The target is a Gp49-like protein of the PF05973 family from Selenomonas, possibly one domain of a longer chain. The site is a helical surface beside a short strand near the N-terminus, where hydrophobic side chains lie among many acidic ones.

Target sequence: MNPVYEILMTEEVDDYIASLDEHAMTNKEAKQQLKRLYYQLELLEQLGTRAPKKICRYLRDDLWELRPGDDRIIFFVWQNGTIVLLHTFSKKSQKTPVQEIRTALRKKQQWEKDFSSR

The binder is a nanobody, numbered sequentially along its chain, and its starting sequence is: QVQLVESGGGLVQAGDSLRLSCAASGLSFPFMTMGWFRQAPGREREFVASITRNGVTTYGTDSVKGRFAISRDNAKNTMYLQMNSLKPEDTAVYYCAATHFGVPGGNYRYWGQGTQVTVSS

In silico complex, binder last:
Amino acid sequence: MNPVYEILMTEEVDDYIASLDEHAMTNKEAKQQLKRLYYQLELLEQLGTRAPKKICRYLRDDLWELRPGDDRIIFFVWQNGTIVLLHTFSKKSQKTPVQEIRTALRKKQQWEKDFSSR
Amino acid sequence: QVQLVESGGGLVQAGDSLRLSCAASGLSFPFMTMGWFRQAPGREREFVASITRNGVTTYGTDSVKGRFAISRDNAKNTMYLQMNSLKPEDTAVYYCAATHFGVPGGNYRYWGQGTQVTVSS
């Protein structure tokens, strides 16, 4: 089955996934989180921002968040059917802190600068 | 933790075929993008081929695309590179690489130690 959207990520998000993979070897909760994250990423590949609201929610300024368990990953839809995972944080409340949104906006701007040549 | 080990390299004649294998360990293999890179003496490492978790393939040049085929077997945690119609210019150390989903520019997180392929004329 071919995905509708290509998923790319910043080094921060890649590091987050790598940390889960490392801890999943000995930690059941990390293993469950990794499986949950991959399931949600598969839905994102197929549906993009039309994924169920329990896993994908609009924030502001063209930013969205993926909701794997108690963690959050902020992403945006980039050119040519590409989704870029920008920033991750642990949820402390239902409301996404302004600092996390600000950080994601800086990373979006840097991504566009680094890769805008097409 | 992902670890990658290549095998299947060797010395062959021009026109021969070889199949490289990359054995992977770790829980994440079925979810990763896998790739082959090569480096000839005195040259920069070059992208050969990649395959996504869903089987979507990309090749580095038209010459490679017509002769090489990348594949994966998630049940065996193994990726393959079938190399046909080998030429002396294919002589290189071939590296298996892996990363979580695609990264622009081919920055891969995990790398094997490489296997030598030598094609004599």
């Amino acid at each position: 089955m071919n995905p509708v959207y290509e998923i790319l990520m910043t080094e921060e998000v890649d590091d987050y996934i790598a940390s889960l993979d490392e801890h999943a070897m000995t930690n059941k909760e990390a293993k469950q989180q990794l499986k949950r994250l991959y399931y949600q990423l598969e839905l994102l590949e197929q549906l993009g921002t039309r994924a169920p609201k329990k896993i994908c929610r609009y924030l502001r300024d063209d930013l969205w968040e993926l909701r794997p368990g108690d963690d959050r990953i902020i992403f945006f839809v980039w050119q040519n059917g590409t989704i870029v995972l920008l920033h991750t944080f642990s949820k402390k409340s239902q409301k996404t802190p302004v600092q996390e949104i600000r950080t994601a906006l800086r990373k979006k701007q840097q991504w566009e600068k680094d890769f805008s040549s097409r | 933790q992902v670890q990658l080990v290549e095998s299947g390299g060797g010395l062959v004649q021009a026109g021969d075929s070889l199949r490289l294998s990359c054995a992977a360990s770790g829980l994440s293999f079925p979810f990763m993008t896998m790739g082959w890179f090569r480096q000839a003496p005195g040259r920069e490492r070059e992208f050969v081929a990649s395959i996504t978790r869903n089987g979507v393939t990309t090749y580095g040049t038209d010459s490679v695309k017509g002769r090489f085929a990348i594949s994966r077997d998630n049940a065996k945690n193994t990726m393959y590179l079938q190399m046909n119609s080998l030429k002396p210019e294919d002589t290189a150390v071939y590296y298996c690489a892996a990363t979580h989903f695609g990264v622009p520019g081919g920055n891969y997180r995990y790398w094997g130690q490489g296997t030598q392929v030598t094609v004599s004329s």

Every structure here is computed, and every verdict on binding comes from assessing those models, with nothing measured. Each candidate is compared with the parent sequence, the best design up to that point.

## Position 104

Is predicted binding stronger or weaker with P104A, in CDR3? Stronger. The binder's Pro104 makes no steady contact, whereas alanine packs on target Trp111 and Phe115. The backbones of binder residues 102 and 104 also gain hydrogen bonds with target Met9. Proline has a constrained backbone and no amide hydrogen, so removing it probably lets the loop settle against the strand. P104A is carried forward.

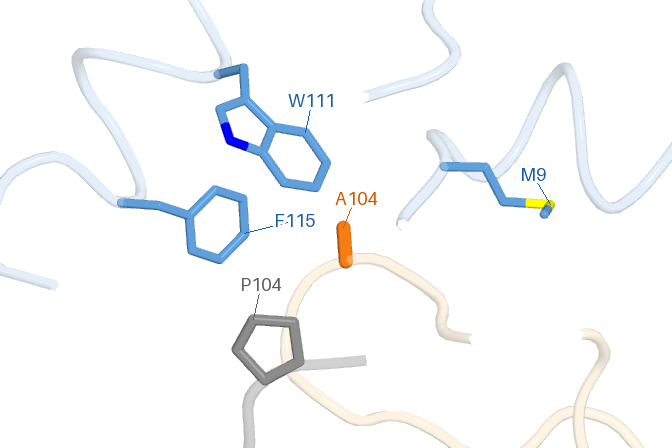
P104A near target Met9, Trp111 and Phe115, with the old binder laid onto the new pose, the old side chain gray, the new one orange and target residues blue. The close-ups each come from a single predicted structure, whose polar contacts are dashed; only those that persist from model to model count as bonds in the text.

## Position 31

Does F31M, in CDR1, send predicted binding up, down or nowhere? Down. The binder's Phe31 packs on target Tyr38 and Glu42, while methionine reaches only Tyr38. A flexible chain may cover this helix surface less well than a flat ring. Phe31 stays.

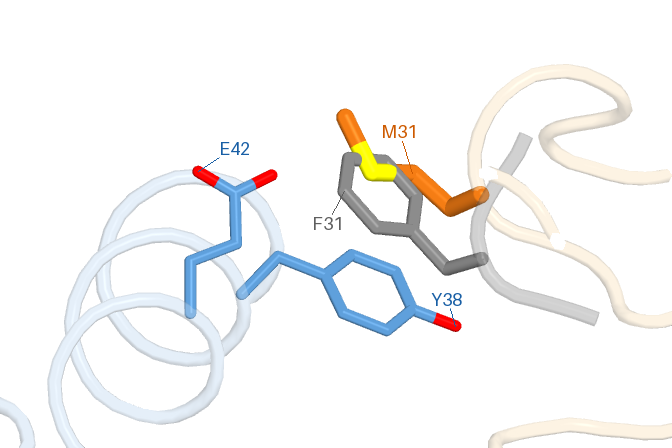
F31M beside target Tyr38 and Glu42.

## Positions 54 and 103

With N54H and V103S together, is the binder expected to hold on as well as before? Yes, and even better. In CDR2, Asn54 packs on target Pro3. Histidine keeps that contact, packs on Glu45, and hydrogen-bonds to Glu45 and the backbone of Met1, a good use of a polar ring.

In CDR3, Val103 rests on target Asp14, while serine only grazes Leu8, and the loop's backbone bonds to Met9 disappear. The credit cannot be divided between the edits, and both enter the parent sequence.

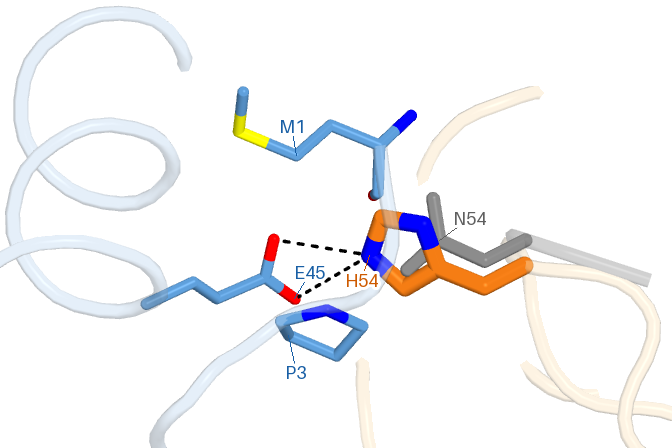
N54H among target Met1, Pro3 and Glu45.

## Positions 27 and 101

Which word fits the predicted binding of a candidate with L27V and F101M, stronger or weaker? Much weaker. In CDR1, valine still touches target Lys31 and Leu34, as leucine does. In CDR3, Phe101 lies among target Ile7, Met9, Tyr38, Leu41 and Glu45, and methionine lets go of Met9 and Tyr38.

The binder's Gly102 also loses a backbone bond with target Ile7, and Ala104 leaves Phe115. This candidate alone cannot show which edit costs more, and neither is kept.

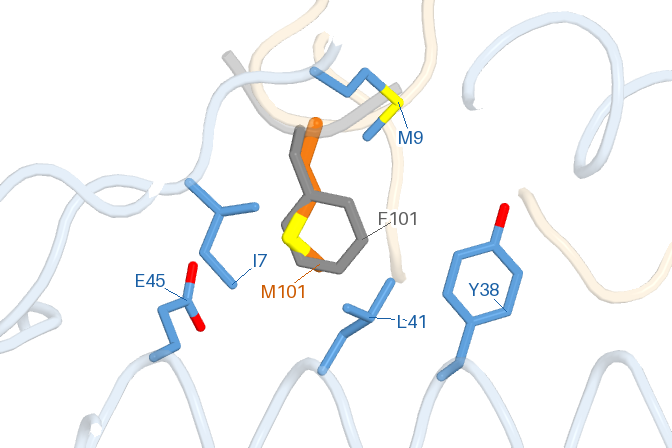
F101M among target Ile7, Met9, Tyr38, Leu41 and Glu45.

## Position 31 again

Up, down or flat: what does F31M do to predicted binding in the current parent sequence? Down, sharply. This time methionine touches both target Tyr38 and Glu42, just as phenylalanine does, so lost contacts do not explain the drop. The ring's shape and rigidity may matter more than simply reaching these residues. The edit is dropped.

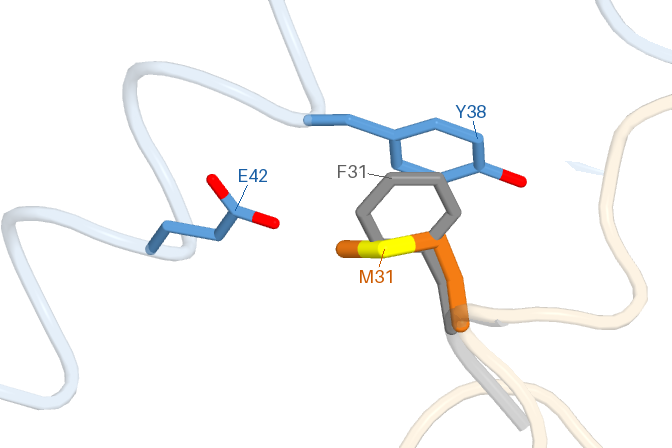
F31M next to target Tyr38 and Glu42.

## Position 27

Does the modelled binder hold on as well with L27V alone? No, it holds on far less well. The shorter valine leaves target Lys31 and Leu34 and only brushes Asp21 and Met25. The binder's Ser28 loses its hydrogen bond to target Tyr38, and new contacts with Asp21 do not compensate. Leucine's extra reach probably helps seat CDR1, and it stays.

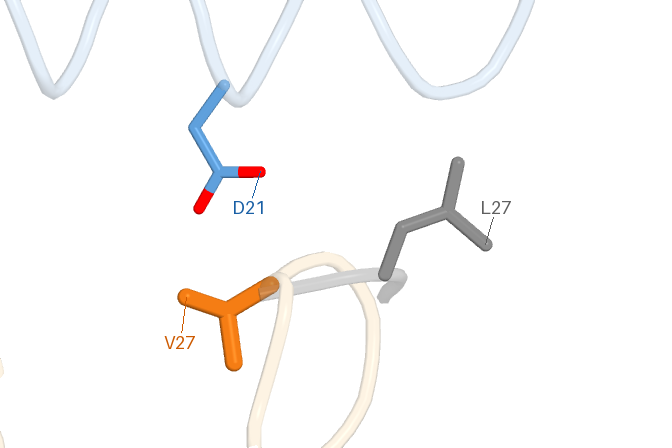
L27V near target Asp21, with the old binder laid onto the new pose.

## Position 101

Is binding predicted to be stronger or weaker with F101M alone? Weaker. Methionine again keeps target Ile7, Leu41 and Glu45 but misses Met9 and Tyr38, and the binder's Gly102 again loses its backbone bond with Ile7. The broad phenyl ring seems better able to fill the space between strand and helix. Each half of the earlier pair is thus unfavorable by itself, and Phe101 remains.

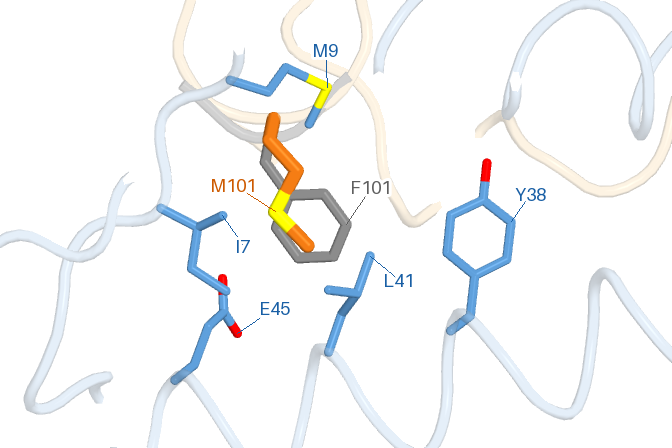
F101M surrounded by target Ile7, Met9, Tyr38, Leu41 and Glu45.

## Position 54

Does H54Y move predicted binding up or down, or leave it flat? Down, a long way. Tyrosine keeps the hydrogen bond to target Glu45 but loses histidine's bond to the Met1 backbone and its packing on Pro3 and Glu45. In CDR1, Leu27 also leaves target Lys31, and Ser28 leaves Tyr38. The loss may therefore reflect how the whole binder sits in this model as much as the ring itself. His54 stays.

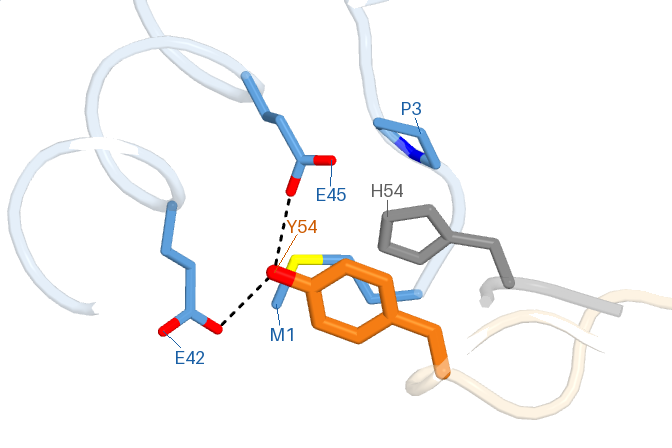
H54Y near target Met1, Pro3, Glu42 and Glu45.

## Position 102

Is a candidate with G102D, in CDR3, expected to hold on as well as its parent? Yes, and even better. The binder's Gly102 offers only a backbone hydrogen bond with target Ile7. Aspartate preserves it, adds a side-chain bond to the Ile7 backbone and packs on Glu6. Elsewhere, binder Ala104 gains target Leu8 and Tyr110 bonds to Asp14, though Phe101 loses Met9.

The new negative charge sits close to target Glu6 and Glu45, which would normally be unfavorable. A closer fit along the strand apparently outweighs the repulsion, and G102D joins the parent sequence.

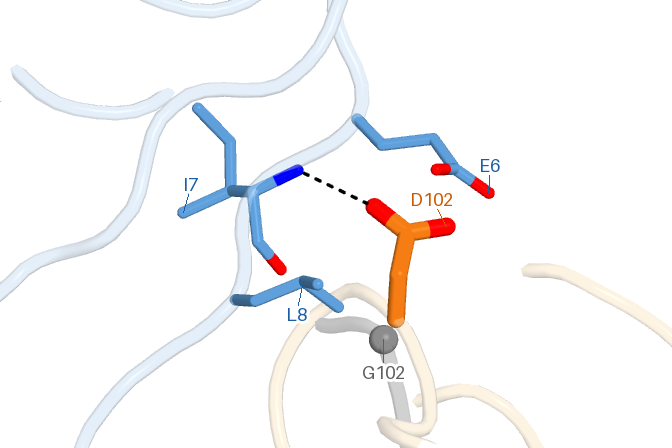
G102D alongside target Glu6, Ile7 and Leu8.

## Tyrosine at position 31

Stronger or weaker: what is the prediction for F31Y? Neither; about equal. Tyrosine packs on target Tyr38 and Glu42 as phenylalanine does, and its hydroxyl finds no steady hydrogen bond there. This fits the idea that the aromatic ring is what counts. The parent sequence keeps Phe31.

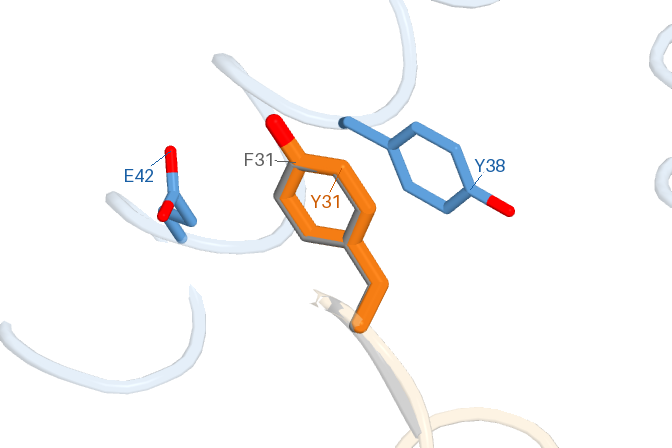
F31Y against target Tyr38 and Glu42.

## Glycine at position 31

Does predicted binding go up, go down or stay flat with F31G? Down, steeply. Without a side chain, the position loses target Glu42 and hardly meets Tyr38. Its CDR1 neighbors suffer too: Leu27 loses target Asp21 and Leu34, and Ser28 loses its bond to Tyr38. The ring probably supports the loop as well as covering the helix, so it is retained.

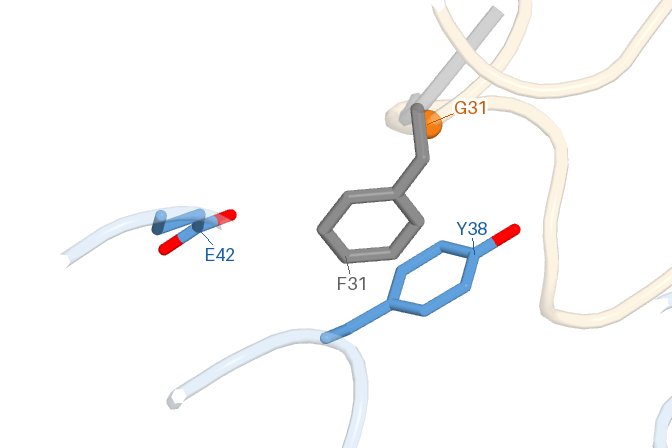
F31G facing target Tyr38 and Glu42.

## Positions 27 and 110

Does the modelled hold survive L27W and Y110W together? No, it weakens greatly. The binder's Trp27 keeps leucine's contacts with target Asp21, Lys31 and Leu34 and adds Ala24. In CDR3, Trp110 trades tyrosine's hydrogen bond to target Asp14 for packing on Ala18, while His100 stops packing on Tyr38.

The lost hydroxyl or the added bulk could be responsible, but neither edit is tested alone. Both are discarded.

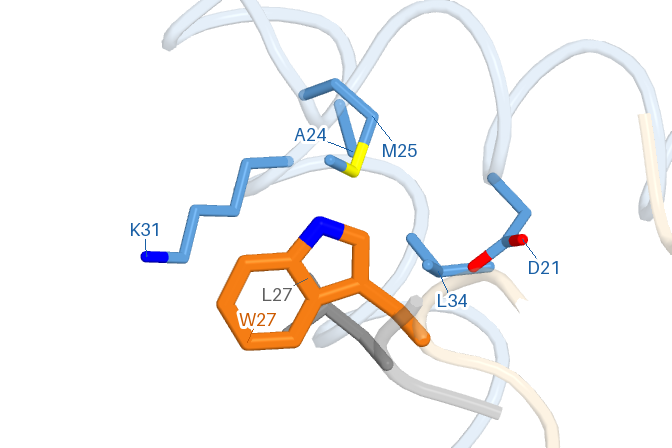
L27W among target Asp21, Ala24, Met25, Lys31 and Leu34.

## Position 100

Does H100R, in CDR3, make predicted binding stronger or weaker? Stronger. The binder's His100 packs on target Met9, Ile17 and Tyr38 and hydrogen-bonds to Asp14 and Tyr38. Arginine keeps the packing on Met9 and Ile17 and the bond to Tyr38, adds Ala18, and forms salt bridges with Asp14 and Asp21.

Arginine seems well matched to this spot, with a long stem for the hydrophobic residues and a positive tip for the acids around them. H100R is carried forward.

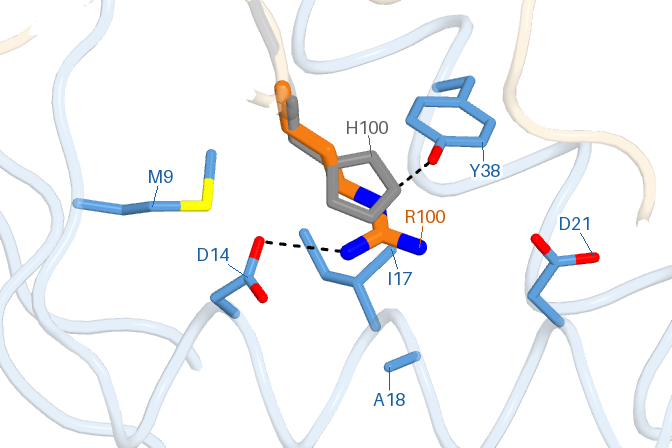
H100R among target Met9, Asp14, Ile17, Ala18, Asp21 and Tyr38.

## Position 54 again

With Asp102 and Arg100 now in the binder, is the predicted effect of H54Y up, down or flat? Flat. Tyrosine lacks histidine's bond to the target's Met1 backbone, but here it packs on Met1, Pro3 and Glu45 and still bonds to Glu45. The CDR1 contacts survive, perhaps because CDR3 now steadies the pose. An edit's effect can depend on the sequence around it. With no gain, His54 stays.

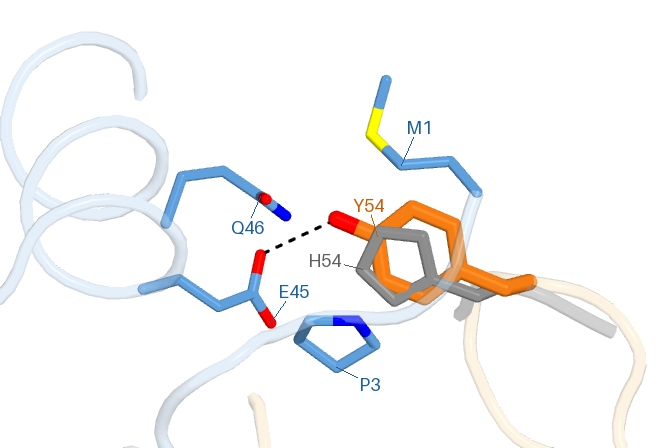
H54Y beside target Met1, Pro3, Glu45 and Gln46.

## Positions 28 and 101

Is the binder predicted to hold on as well with S28Y and F101W? No, far less well. In CDR1, Ser28 hydrogen-bonds to target Asp21 and Tyr38, whereas tyrosine merely packs on Tyr38. Trp101 abandons phenylalanine's place among target Ile7, Tyr38, Leu41 and Glu45 and lies on Met9, Thr10 and Asp14.

The pose shifts, and the binder's Leu27 loses its contacts. One or both larger rings probably fail to fit, though the pairing hides which. Neither is kept.

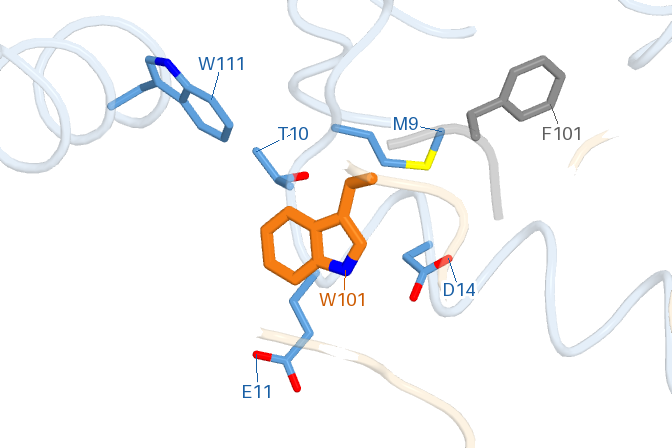
F101W near target Met9, Thr10, Glu11, Asp14 and Trp111, with the old binder laid onto the new pose.

## Position 109

Is R109Y, in CDR3, expected to give stronger or weaker binding? Neither; about the same. In the parent sequence, Arg109 packs on target Glu11 and Asp14 without a salt bridge. Tyrosine keeps that packing, adds Thr10, and hydrogen-bonds to the backbones of Met9 and Glu11. The extra contacts bring no clear benefit, and the positive charge appears dispensable. Arg109 remains.

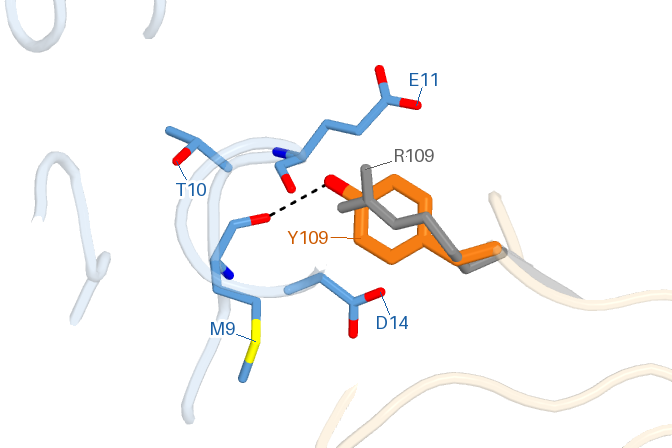
R109Y beside target Met9, Thr10, Glu11 and Asp14.

## Position 26

Up, down or flat: where does G26R, in CDR1, take predicted binding? Down. The binder's Gly26 just skims target Asp21, and arginine makes no steady contact at all, despite the acidic surface nearby. The contacts say little about the cause, though the loop may need glycine's backbone freedom. The edit is set aside.

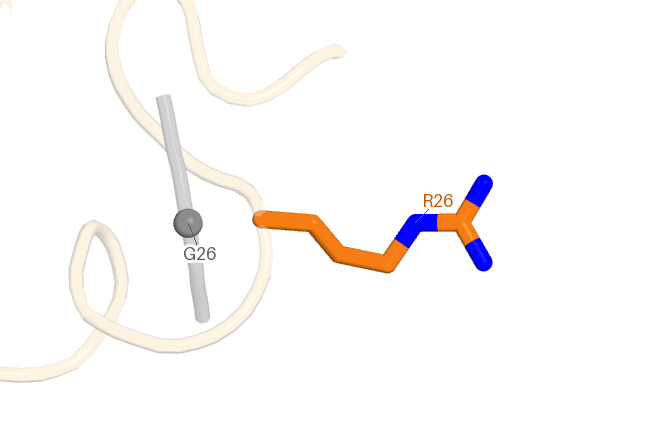
G26R, with the old binder laid onto the new pose and no target residue close enough to draw.

## Histidine at position 102

Does the modelled binder keep its hold with D102H? No, it holds on less well. Histidine removes the charge conflict with target Glu6 and Glu45, keeps the backbone bond with Ile7 and touches Leu8. However, it loses aspartate's packing on Glu6 and side-chain bond to Ile7, while binder Tyr110 loses its bond to target Asp14. Fit along the strand again seems to outweigh charge, and Asp102 stays.

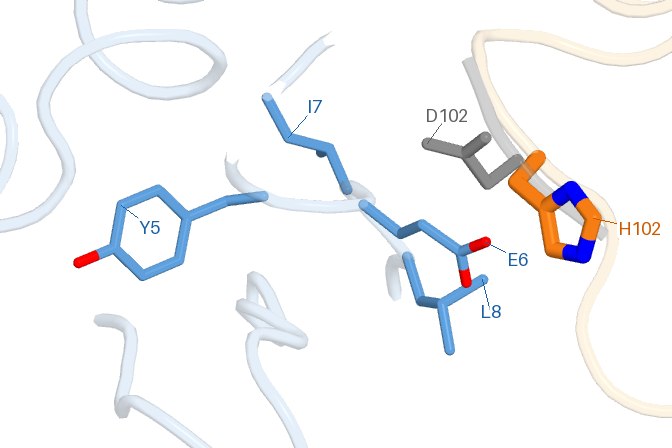
D102H alongside target Tyr5, Glu6, Ile7 and Leu8.

## Glutamate at position 102

Is predicted binding stronger or weaker with D102E? Neither; about equal. Glutamate keeps the packing on target Glu6 and the backbone bond with Ile7, and its charge still lies near Glu45. It lacks aspartate's side-chain bond to Ile7, so that bond appears optional. Packing on Glu6, which both acids offer and glycine and histidine do not, may matter more. Asp102 is retained.

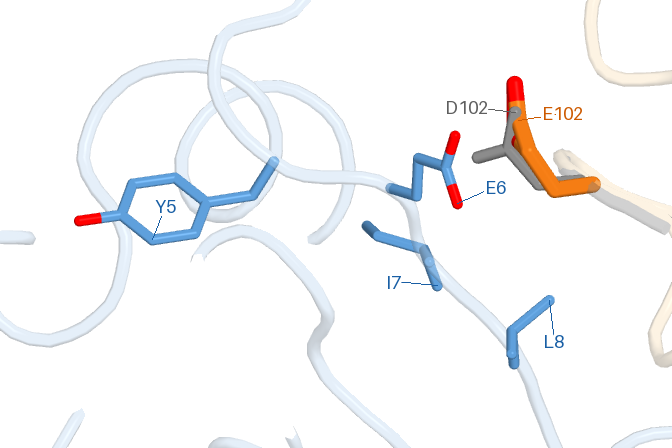
D102E alongside target Tyr5, Glu6, Ile7 and Leu8.

## The resulting design

The best design overall carries N54H, H100R, G102D, V103S and P104A. It is predicted to bind far better than the starting nanobody, and its interface is modelled with confidence.

Its sequence is: QVQLVESGGGLVQAGDSLRLSCAASGLSFPFMTMGWFRQAPGREREFVASITRHGVTTYGTDSVKGRFAISRDNAKNTMYLQMNSLKPEDTAVYYCAATRFDSAGGNYRYWGQGTQVTVSS

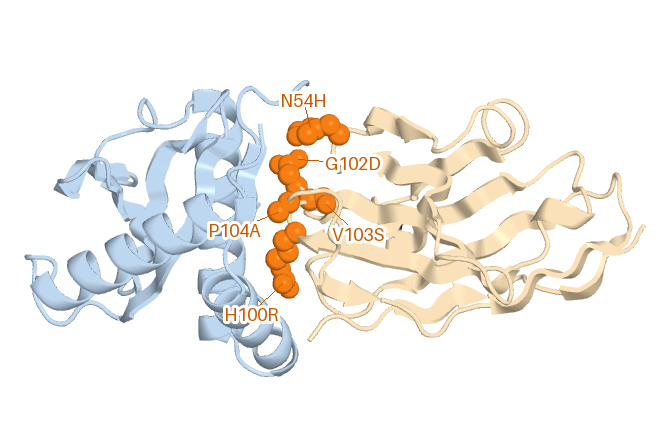
The whole final complex, with the target pale blue, the binder pale orange and the side chains that differ from the start as orange spheres.

## What this target wants

In CDR3, the predictions favor arginine at 100, reaching target Asp14 and Asp21, and phenylalanine at 101, seated among Ile7, Tyr38, Leu41 and Glu45. They favor aspartate or glutamate at 102, lying against target Glu6 with its backbone bonded to Ile7, and alanine over proline at 104, beside Trp111 and Phe115. Position 109 accepts arginine or tyrosine.

In CDR1, they favor leucine at 27 against target Lys31 and Leu34, and phenylalanine or tyrosine at 31 over Tyr38 and Glu42. The best model also keeps Ser28 bonded to target Asp21 and Tyr38. In CDR2, Arg53, never varied, forms salt bridges with target Glu42 and Glu45, and histidine at 54 is more dependable than tyrosine.

The predictions argue against replacing the rings at 31 and 101 with methionine, removing the side chain at 31, or shortening Leu27. Both paired edits that introduce tryptophan also fare badly. Charge alone is a poor guide on this acidic target: arginine is favored at 100, where it finds partners, and disfavored at 26, where it finds none, while a well-placed acid is favored even among other acids.